Designing a minibinder against an Escherichia coli pyruvyl transferase family protein

How does a small helical protein grip a surface made mostly of oily side chains? That was the problem posed by this site on a polysaccharide pyruvyl transferase family protein from Escherichia coli. Its strands and helices presented aromatic rings, leucines and isoleucines, with only a few polar groups among them.

The target sequence was: MKVAVVYHYFAHYREHVFEELIRIVNEKESTIQFYGDIHSNEPNLNTYKFDNHKDKFARVNNIWFGKFLWQSNLISKLFRDSPDTIIFLGQFNFISTWISAILFRLMGKRILFWGHGVYGSEKGLKRIVRNIFNRLPHIYMTYGEHAKELMVLSGIKESSISVIYNSLNVK

The starting design, a three-helix minibinder of 72 residues, was: DDLPDEAKKAIKKDMKVMLKELAKLMKRLEKAKDDGADDEKRKRKLAAFRAMAKGMKDFMKDPDFFALFLNQ

The two are predicted to dock like this:
Amino acid sequence: MKVAVVYHYFAHYREHVFEELIRIVNEKESTIQFYGDIHSNEPNLNTYKFDNHKDKFARVNNIWFGKFLWQSNLISKLFRDSPDTIIFLGQFNFISTWISAILFRLMGKRILFWGHGVYGSEKGLKRIVRNIFNRLPHIYMTYGEHAKELMVLSGIKESSISVIYNSLNVK
Amino acid sequence: DDLPDEAKKAIKKDMKVMLKELAKLMKRLEKAKDDGADDEKRKRKLAAFRAMAKGMKDFMKDPDFFALFLNQ
């Protein structure tokens, strides 16, 4: 099984998570590839450079227009590498994520999001758009049971929500 | 707030690559009709790919369309 992980960048303080993912996937006789930029748009955030795992990282170039993101070369690299499963960061402002998730799901790929789910006080069109976005993956992976509860209350099927705190099983 | 011309060119180039790959996928789905595949599922996939290609072409013609969709 070939797994792609797509973020805008990989925060250095999460290095142990990325290294553990690489180890677990290798033990399961699968492969993992990380896609993201090497630069953060946040001034005090260092990115993880994959120095000991250069073969596991493919750089894409972030293009920001206001709060929205387009990840240049992402789609061509996903076509090139042809992963079976794609995990995206669950940020609905990432336009390339919308397009890639829809396209590759239509191609029969397994799509997962990893994110915060919904915000309890969110209203109006933004709430509607986020709910549509959160239905794009086959499984939404979130950080806690409270986040899962809020997503269920917003109308997302409970069976499509997974809480991951101590385990990263992409199957 | 204003994208540099090089950034706009890069986005359009990415969209053209995707349109090329979509054309290949649509051609393969059309060929599957000749092999007796499930026509209703195939027709729905083909319609979805065509709508996606149209949306990408419209975005490349009018980048303000994209901004209007996302500024709500």
């Amino acid at each position: 099984m070939k797994v792609a992980v797509v973020y805008h960048y990989f925060a250095h303080y999460r290095e142990h998570v990325f290294e553990e993912l690489i180890r677990i996937v290798n033990e399961k006789e699968s492969t993992i590839q990380f896609y993201g930029d090497i630069h953060s748009n946040e001034p005090n955030l260092n990115t993880y450079k994959f120095d000991n795992h250069k073969d596991k990282f493919a750089r894409v170039n972030n293009i920001w227009f206001g709060k929205f993101l387009w990840q240049s070369n992402l789609i061509s690299k996903l076509f090139r590498d042809s992963p079976d499963t794609i995990i995206f960061l669950g940020q609905f402002n990432f336009i390339s994520t919308w397009i890639s998730a829809i396209l590759f799901r239509l191609m029969g790929k397994r799509i997962l999001f990893w994110g915060h789910g919904v915000y309890g006080s969110e209203k109006g069109l933004k709430r509607i758009v986020r709910n549509i976005f959160n239905r794009l993956p086959h499984i939404y992976m979130t950080y806690g049971e409270h986040a899962k509860e809020l997503m269920v209350l917003s109308g997302i099927k409970e069976s499509s929500i997974s809480v991951i705190y101590n385990s990263l099983n992409v199957k | 707030d204003d994208l540099p011309d090089e950034a706009k060119k890069a986005i359009k180039k990415d969209m053209k690559v995707m349109l090329k790959e979509l054309a290949k996928l649509m051609k393969r789905l059309e060929k599957a009709k000749d092999d007796g595949a499930d026509d209703e599922k195939r027709k729905r996939k083909l319609a979805a790919f065509r709508a996606m290609a149209k949306g990408m072409k419209d975005f490349m013609k009018d980048p303000d369309f994209f901004a209007l969709f996302l500024n709500q």

All structures and changes in binding described here were computed rather than measured. Each mutant was built on the running best and compared with it.

1. M18Y changed a methionine in the binder's first helix that lay against the target's Ile75, Ile99 and Leu103. With tyrosine introduced, binding was predicted to weaken, so the starting design stayed. The mutant could not be placed reliably on the target. A rigid, bulky ring probably needed more room than this spot offered.

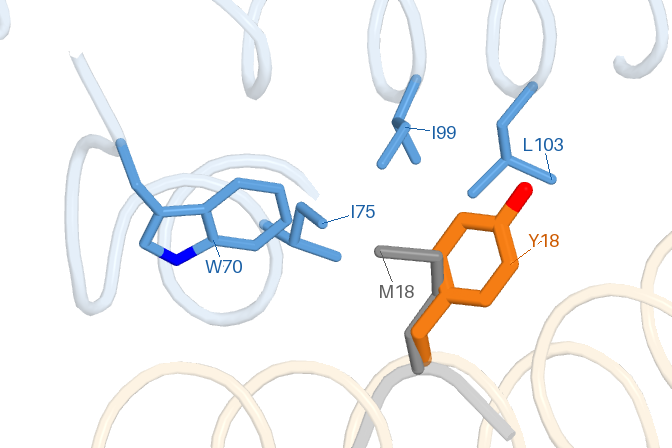
M18Y is shown with target Trp70, Ile75, Ile99 and Leu103, with the old side chain gray, the new one orange and target residues blue. Throughout, dashed lines are the polar contacts of just the one model drawn; the text follows the consensus of the predictions, so the two can differ.

2. F66L and L70I came together in the binder's third helix, where Phe66 touched target Phe65 and Ile95, and Leu70 touched target Phe68. On evaluation, this mutant was predicted to bind about as strongly as the running best, and it was set aside. Leu66 made no lasting contact, while Ile70 met target Phe65. The binder's Ala7 and Phe69 picked up target Ile63 and Ile95 respectively, perhaps offsetting the losses.

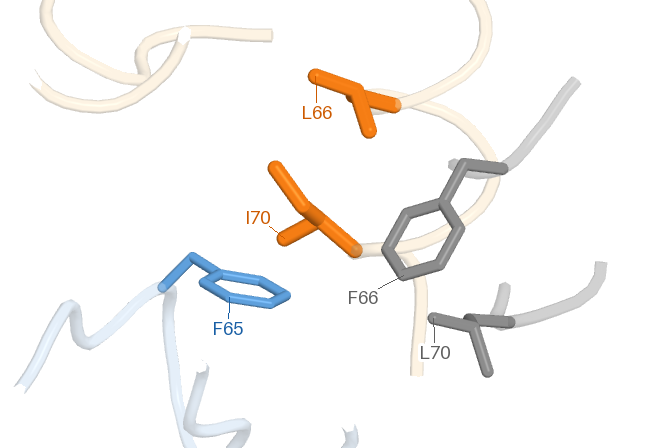
F66L and L70I are shown with target Phe65, with the old binder laid onto the new pose.

3. L25I altered a first-helix leucine that rested on target Met107. In a word, the prediction was better, and this mutant became the running best. Ile25 still rested on Met107, so the contacts did not explain the gain. Branching closer to the backbone may simply have given a snugger fit.

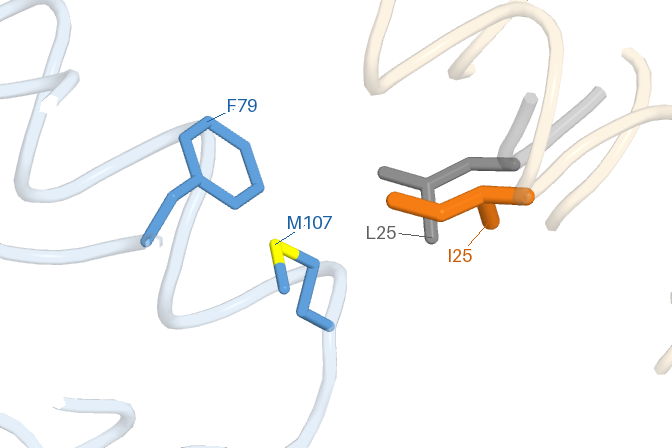
L25I is shown with target Phe79 and Met107.

4. L70R put arginine in place of the third-helix leucine, which now touched target Phe68 and Ile95. The modeled complex suggested essentially unchanged binding, and leucine stayed. Arg70 found no stable partner, but binder Ala7 gained target Ile63, and binder Phe69 gained target Phe65 and Phe68. The neighboring ring apparently covered for the missing leucine.

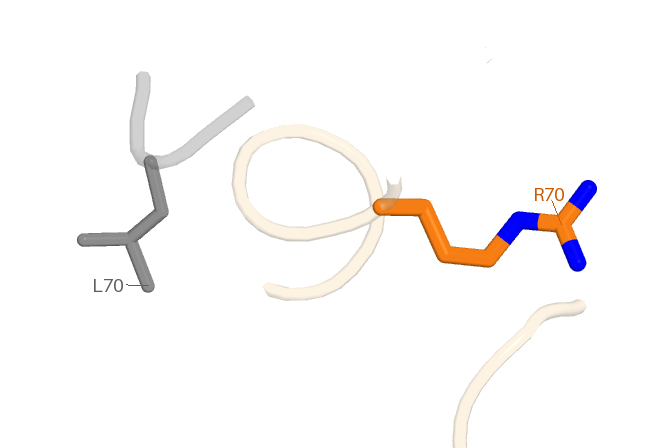
L70R is shown with the old binder laid onto the new pose and no target residue near enough to draw.

5. A7E replaced a first-helix alanine that just grazed target Ile63 and Phe65. Predicted affinity went down sharply, and the mutation was dropped. No dependable bound arrangement emerged. A carboxylate beside those oily residues would probably have had to shed water with nothing to balance its charge.

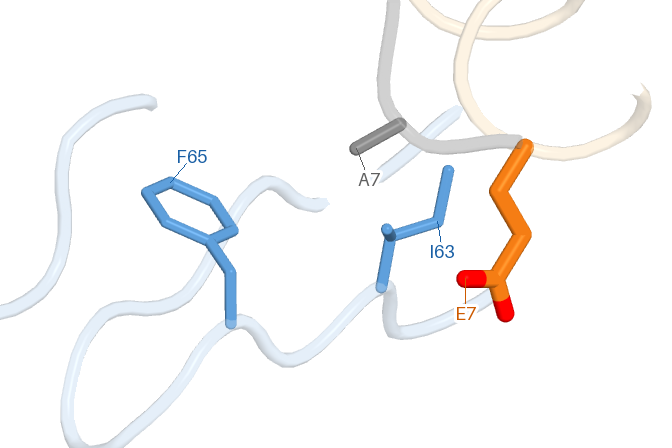
A7E is shown with target Ile63 and Phe65.

6. E21K reversed the charge of a first-helix glutamate that leaned on target Phe79. With lysine introduced, binding was expected to weaken, so glutamate stayed. Lys21 still reached Phe79, but the binder's Val17 lost target Ser76. The swap may have nudged this stretch of helix, costing a contact one turn away.

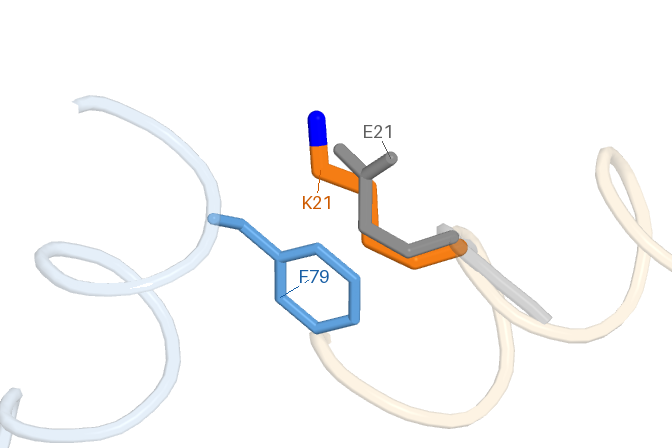
E21K is shown with target Phe79.

7. A7N returned to the binder alanine at the fringe of target Ile63 and Phe65. This mutant was computed to bind about as strongly as the running best and was not kept. Asn7 settled against Ile63, while the binder's Ile11 and Phe66 gained target Ile63 and Phe65 respectively. Since a neutral amide was tolerated, glutamate's trouble had probably been its charge or extra length.

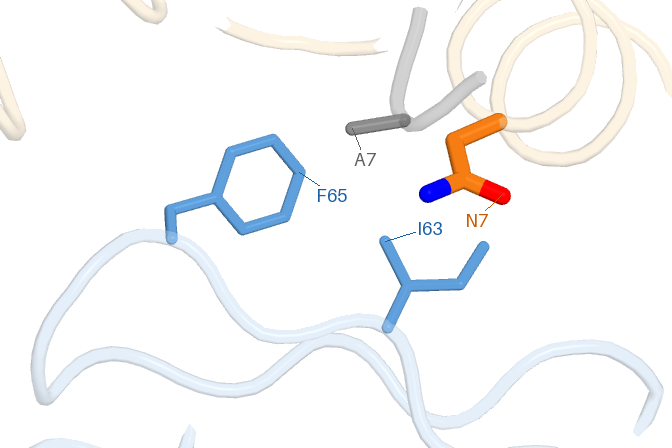
A7N is shown with target Ile63 and Phe65.

8. D14A and E21N removed two acids from the first helix. Asp14 had lain against target Trp70 and hydrogen-bonded to it and to the backbone of target Asn73, while Glu21 had touched target Phe79. The predicted verdict, in brief, was far worse, and both acids stayed. The mutant had no convincing placement on the target. Losing the aspartate's hydrogen bonds was a plausible cause, though the two mutations were not tested apart.

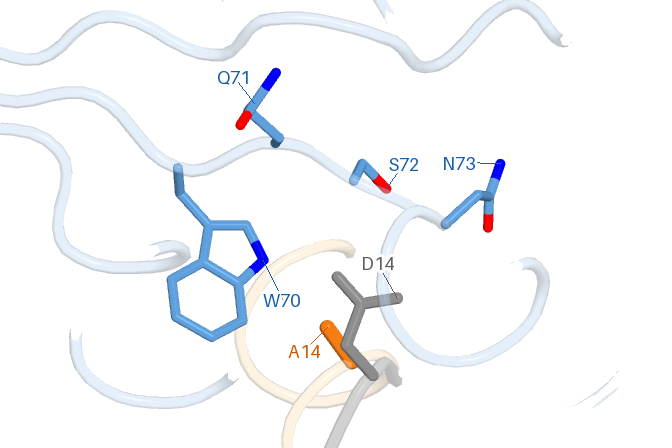
D14A is shown with target Trp70, Gln71, Ser72 and Asn73, with the mutant laid onto the earlier design's pose.

9. F49G stripped the second helix of a ring that covered target Leu106 and Met107. Modeling suggested much looser binding than the running best, so phenylalanine was retained. The bound position became uncertain. Glycine likely cost twice over, both removing hydrophobic surface and making the helix less stable.

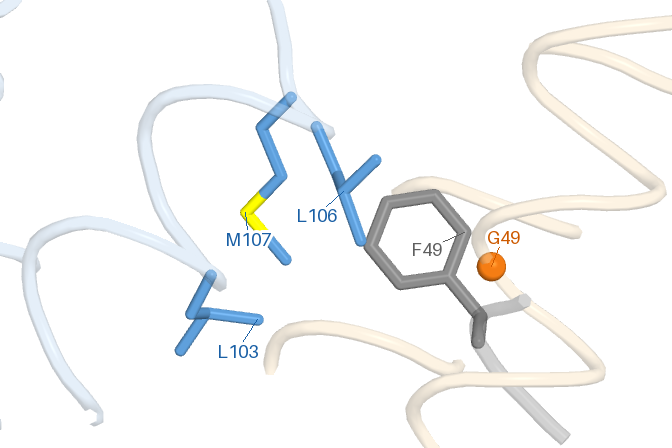
F49G is shown with target Leu103, Leu106 and Met107.

10. A10N and L70E changed the first and third helices. Ala10 had skimmed target Ile63, Trp70 and Ser72, and Leu70 had touched target Phe68 and Ile95. Predicted affinity fell steeply, and neither was kept. Asn10 only brushed Ile63 and Ser72, and Glu70 held no steady contact, although binder Ala7 gained Ile63. Because position 70 had tolerated arginine, losing leucine alone seemed an unlikely explanation. The negative charge, the asparagine or both could have been responsible.

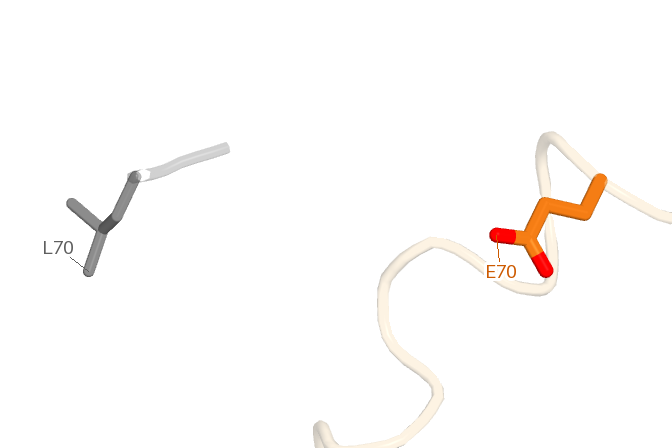
L70E is shown with the old binder laid onto the new pose and no target residue within drawing distance.

11. M18A trimmed the first-helix methionine that lay against target Ile75, Ile99 and Leu103. With alanine introduced, binding was predicted to improve, and M18A joined L25I in the running best. Ala18 made only glancing contact with target Ile75, Phe79 and Leu103. However, binder Met15 now reached target Trp70 and Ile99, and binder Phe59 reached Trp70. Less bulk seemingly let other residues close in, which also fitted the result with tyrosine.

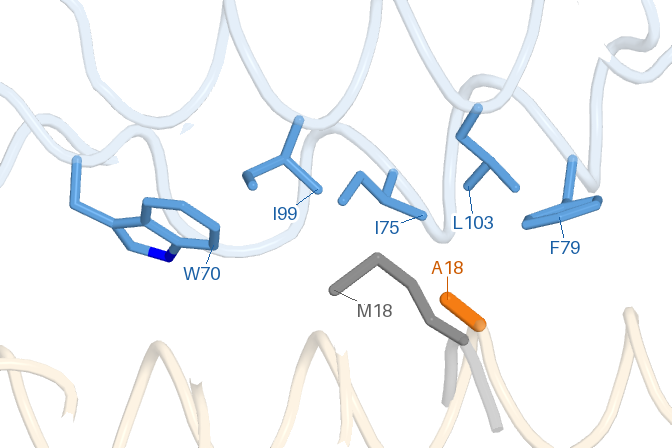
M18A is shown with target Trp70, Ile75, Phe79, Ile99 and Leu103.

12. K13N and D14E altered adjacent first-helix residues. Lys13 had hydrogen-bonded to target Asn73, while Asp14 had bonded to that residue's backbone and to target Trp70. On evaluation, this mutant was predicted to bind far more weakly than the running best, and it was discarded. Asn13 lost contact. Glu14 touched target Trp70, Asn73 and Ile75 and bonded to the backbone from Asn73 through Ser76, but lost the hydrogen bond to Trp70. The original geometry may have mattered more than added bonds, though neither mutation could be blamed alone.

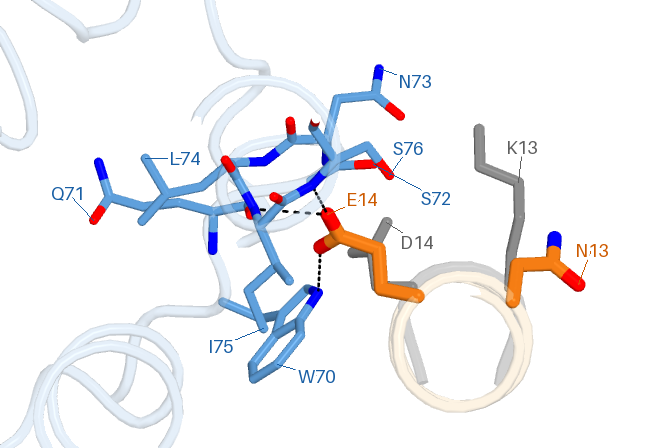
K13N and D14E are shown with the target stretch from Trp70 through Ser76.

13. L3I and A67L changed opposite ends of the binder. Leu3, in the opening loop, had rested on target Phe65, and Ala67, in the third helix, had scarcely reached target Phe65, Phe68 and Ile95. The prediction, in a word, was better, and both were carried forward. Ile3 kept Phe65, while Leu67 pressed against all three target residues. The longer side chain plausibly filled a hydrophobic gap, but its share of the gain could not be separated from that of Ile3.

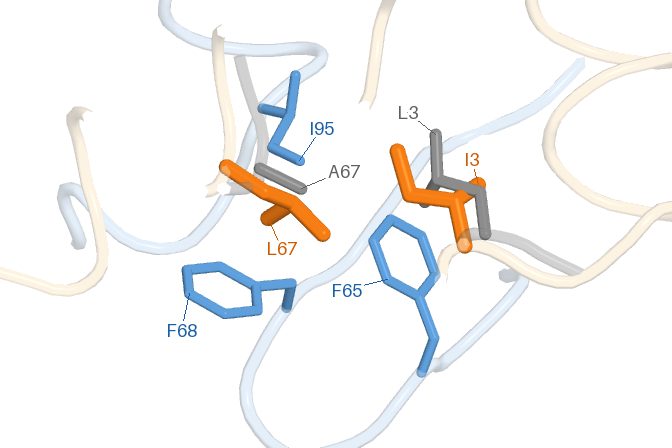
L3I and A67L are shown with target Phe65, Phe68 and Ile95.

14. F59Q replaced a second-helix ring nestled against target Trp70, Ile95 and Ile99. The modeled complex suggested greatly loosened binding, so the running best stood. Gln59 made no persistent contact, and binder Met15 lost Trp70 too. A polar amide probably could neither fill this oily hollow nor support the packing around it.

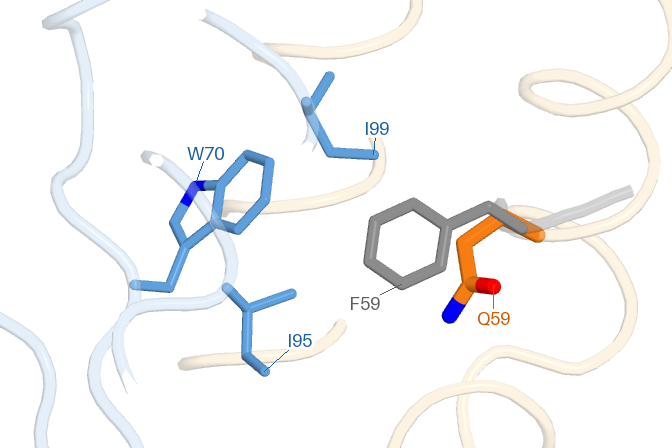
F59Q is shown with target Trp70, Ile95 and Ile99.

15. K45R exchanged a second-helix lysine that had no regular contact with the target. Predicted affinity stayed about the same, and lysine remained. Arg45 merely grazed target Leu106 and Met107. Trading one positive charge for another at the rim presumably changed little.

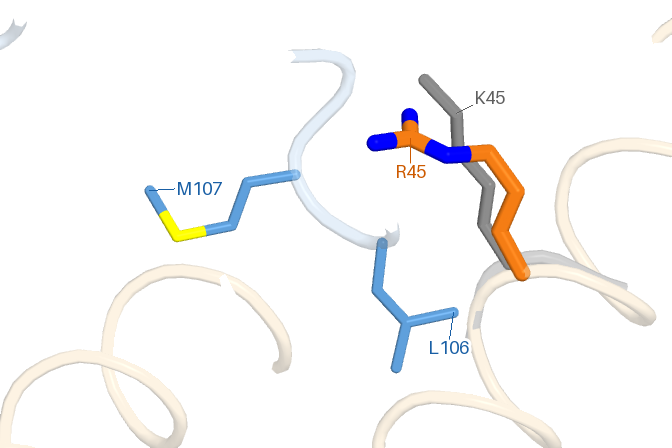
K45R is shown with target Leu106 and Met107.

16. F59H put a different ring where binder Phe59 met target Trp70, Ile95 and Ile99. With histidine introduced, binding was predicted to weaken greatly, and phenylalanine stayed. His59 failed to hold a contact, and binder Met15 again lost Trp70. Together with glutamine, this suggested that the spot needed hydrophobic bulk that a smaller, polar ring could not supply.

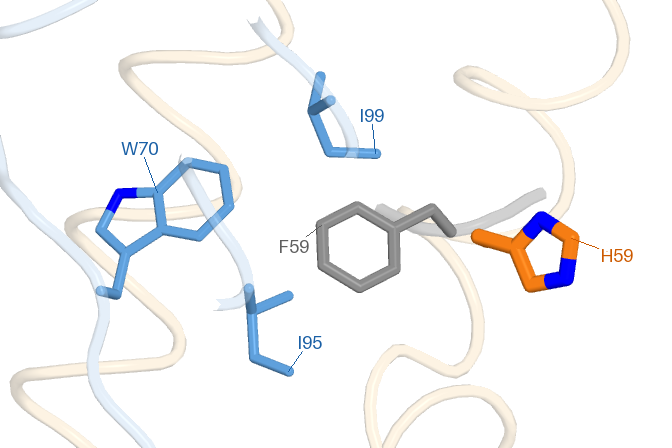
F59H is shown with target Trp70, Ile95 and Ile99.

The best design overall was mutant 13, carrying L3I, M18A, L25I and A67L. It was predicted to bind far better than the start, with a confidently modeled interface.

Its sequence was: DDIPDEAKKAIKKDMKVALKELAKIMKRLEKAKDDGADDEKRKRKLAAFRAMAKGMKDFMKDPDFFLLFLNQ

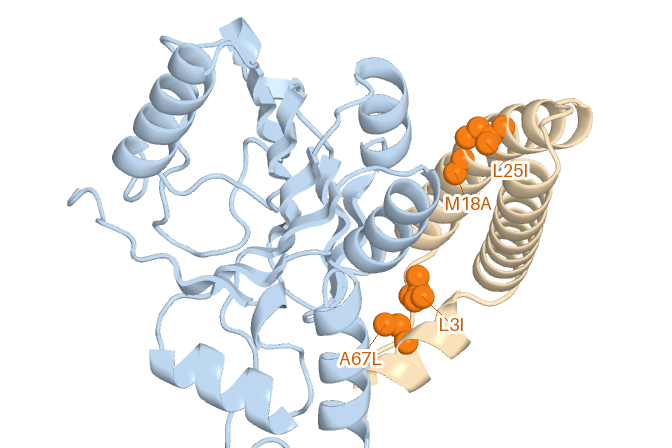
The final complex is shown with the target pale blue, the binder pale orange and the side chains from L3I, M18A, L25I and A67L as orange spheres.

So what did this target want? The predictions favored broad hydrophobic coverage, with binder Phe59 against target Trp70, Ile95 and Ile99, binder Phe49 against target Leu106 and Met107, and binder Ile25 against that same methionine. They also favored the binder's Ile3 and Leu67, as a pair, around target Phe65, and a small residue at binder position 18, which apparently let Met15 and Phe59 engage.

Among the binder's polar residues, the predictions favored keeping Lys13 and Asp14 for their hydrogen bonds, although these were changed only in double mutants, and Glu21 beside target Phe79. Binder positions 45 and 70 tolerated arginine without gain. The changes they warned against were tyrosine at 18, glutamate at 7, lysine at 21, glycine at 49, polar side chains at 59, and the pairing of A10N with L70E.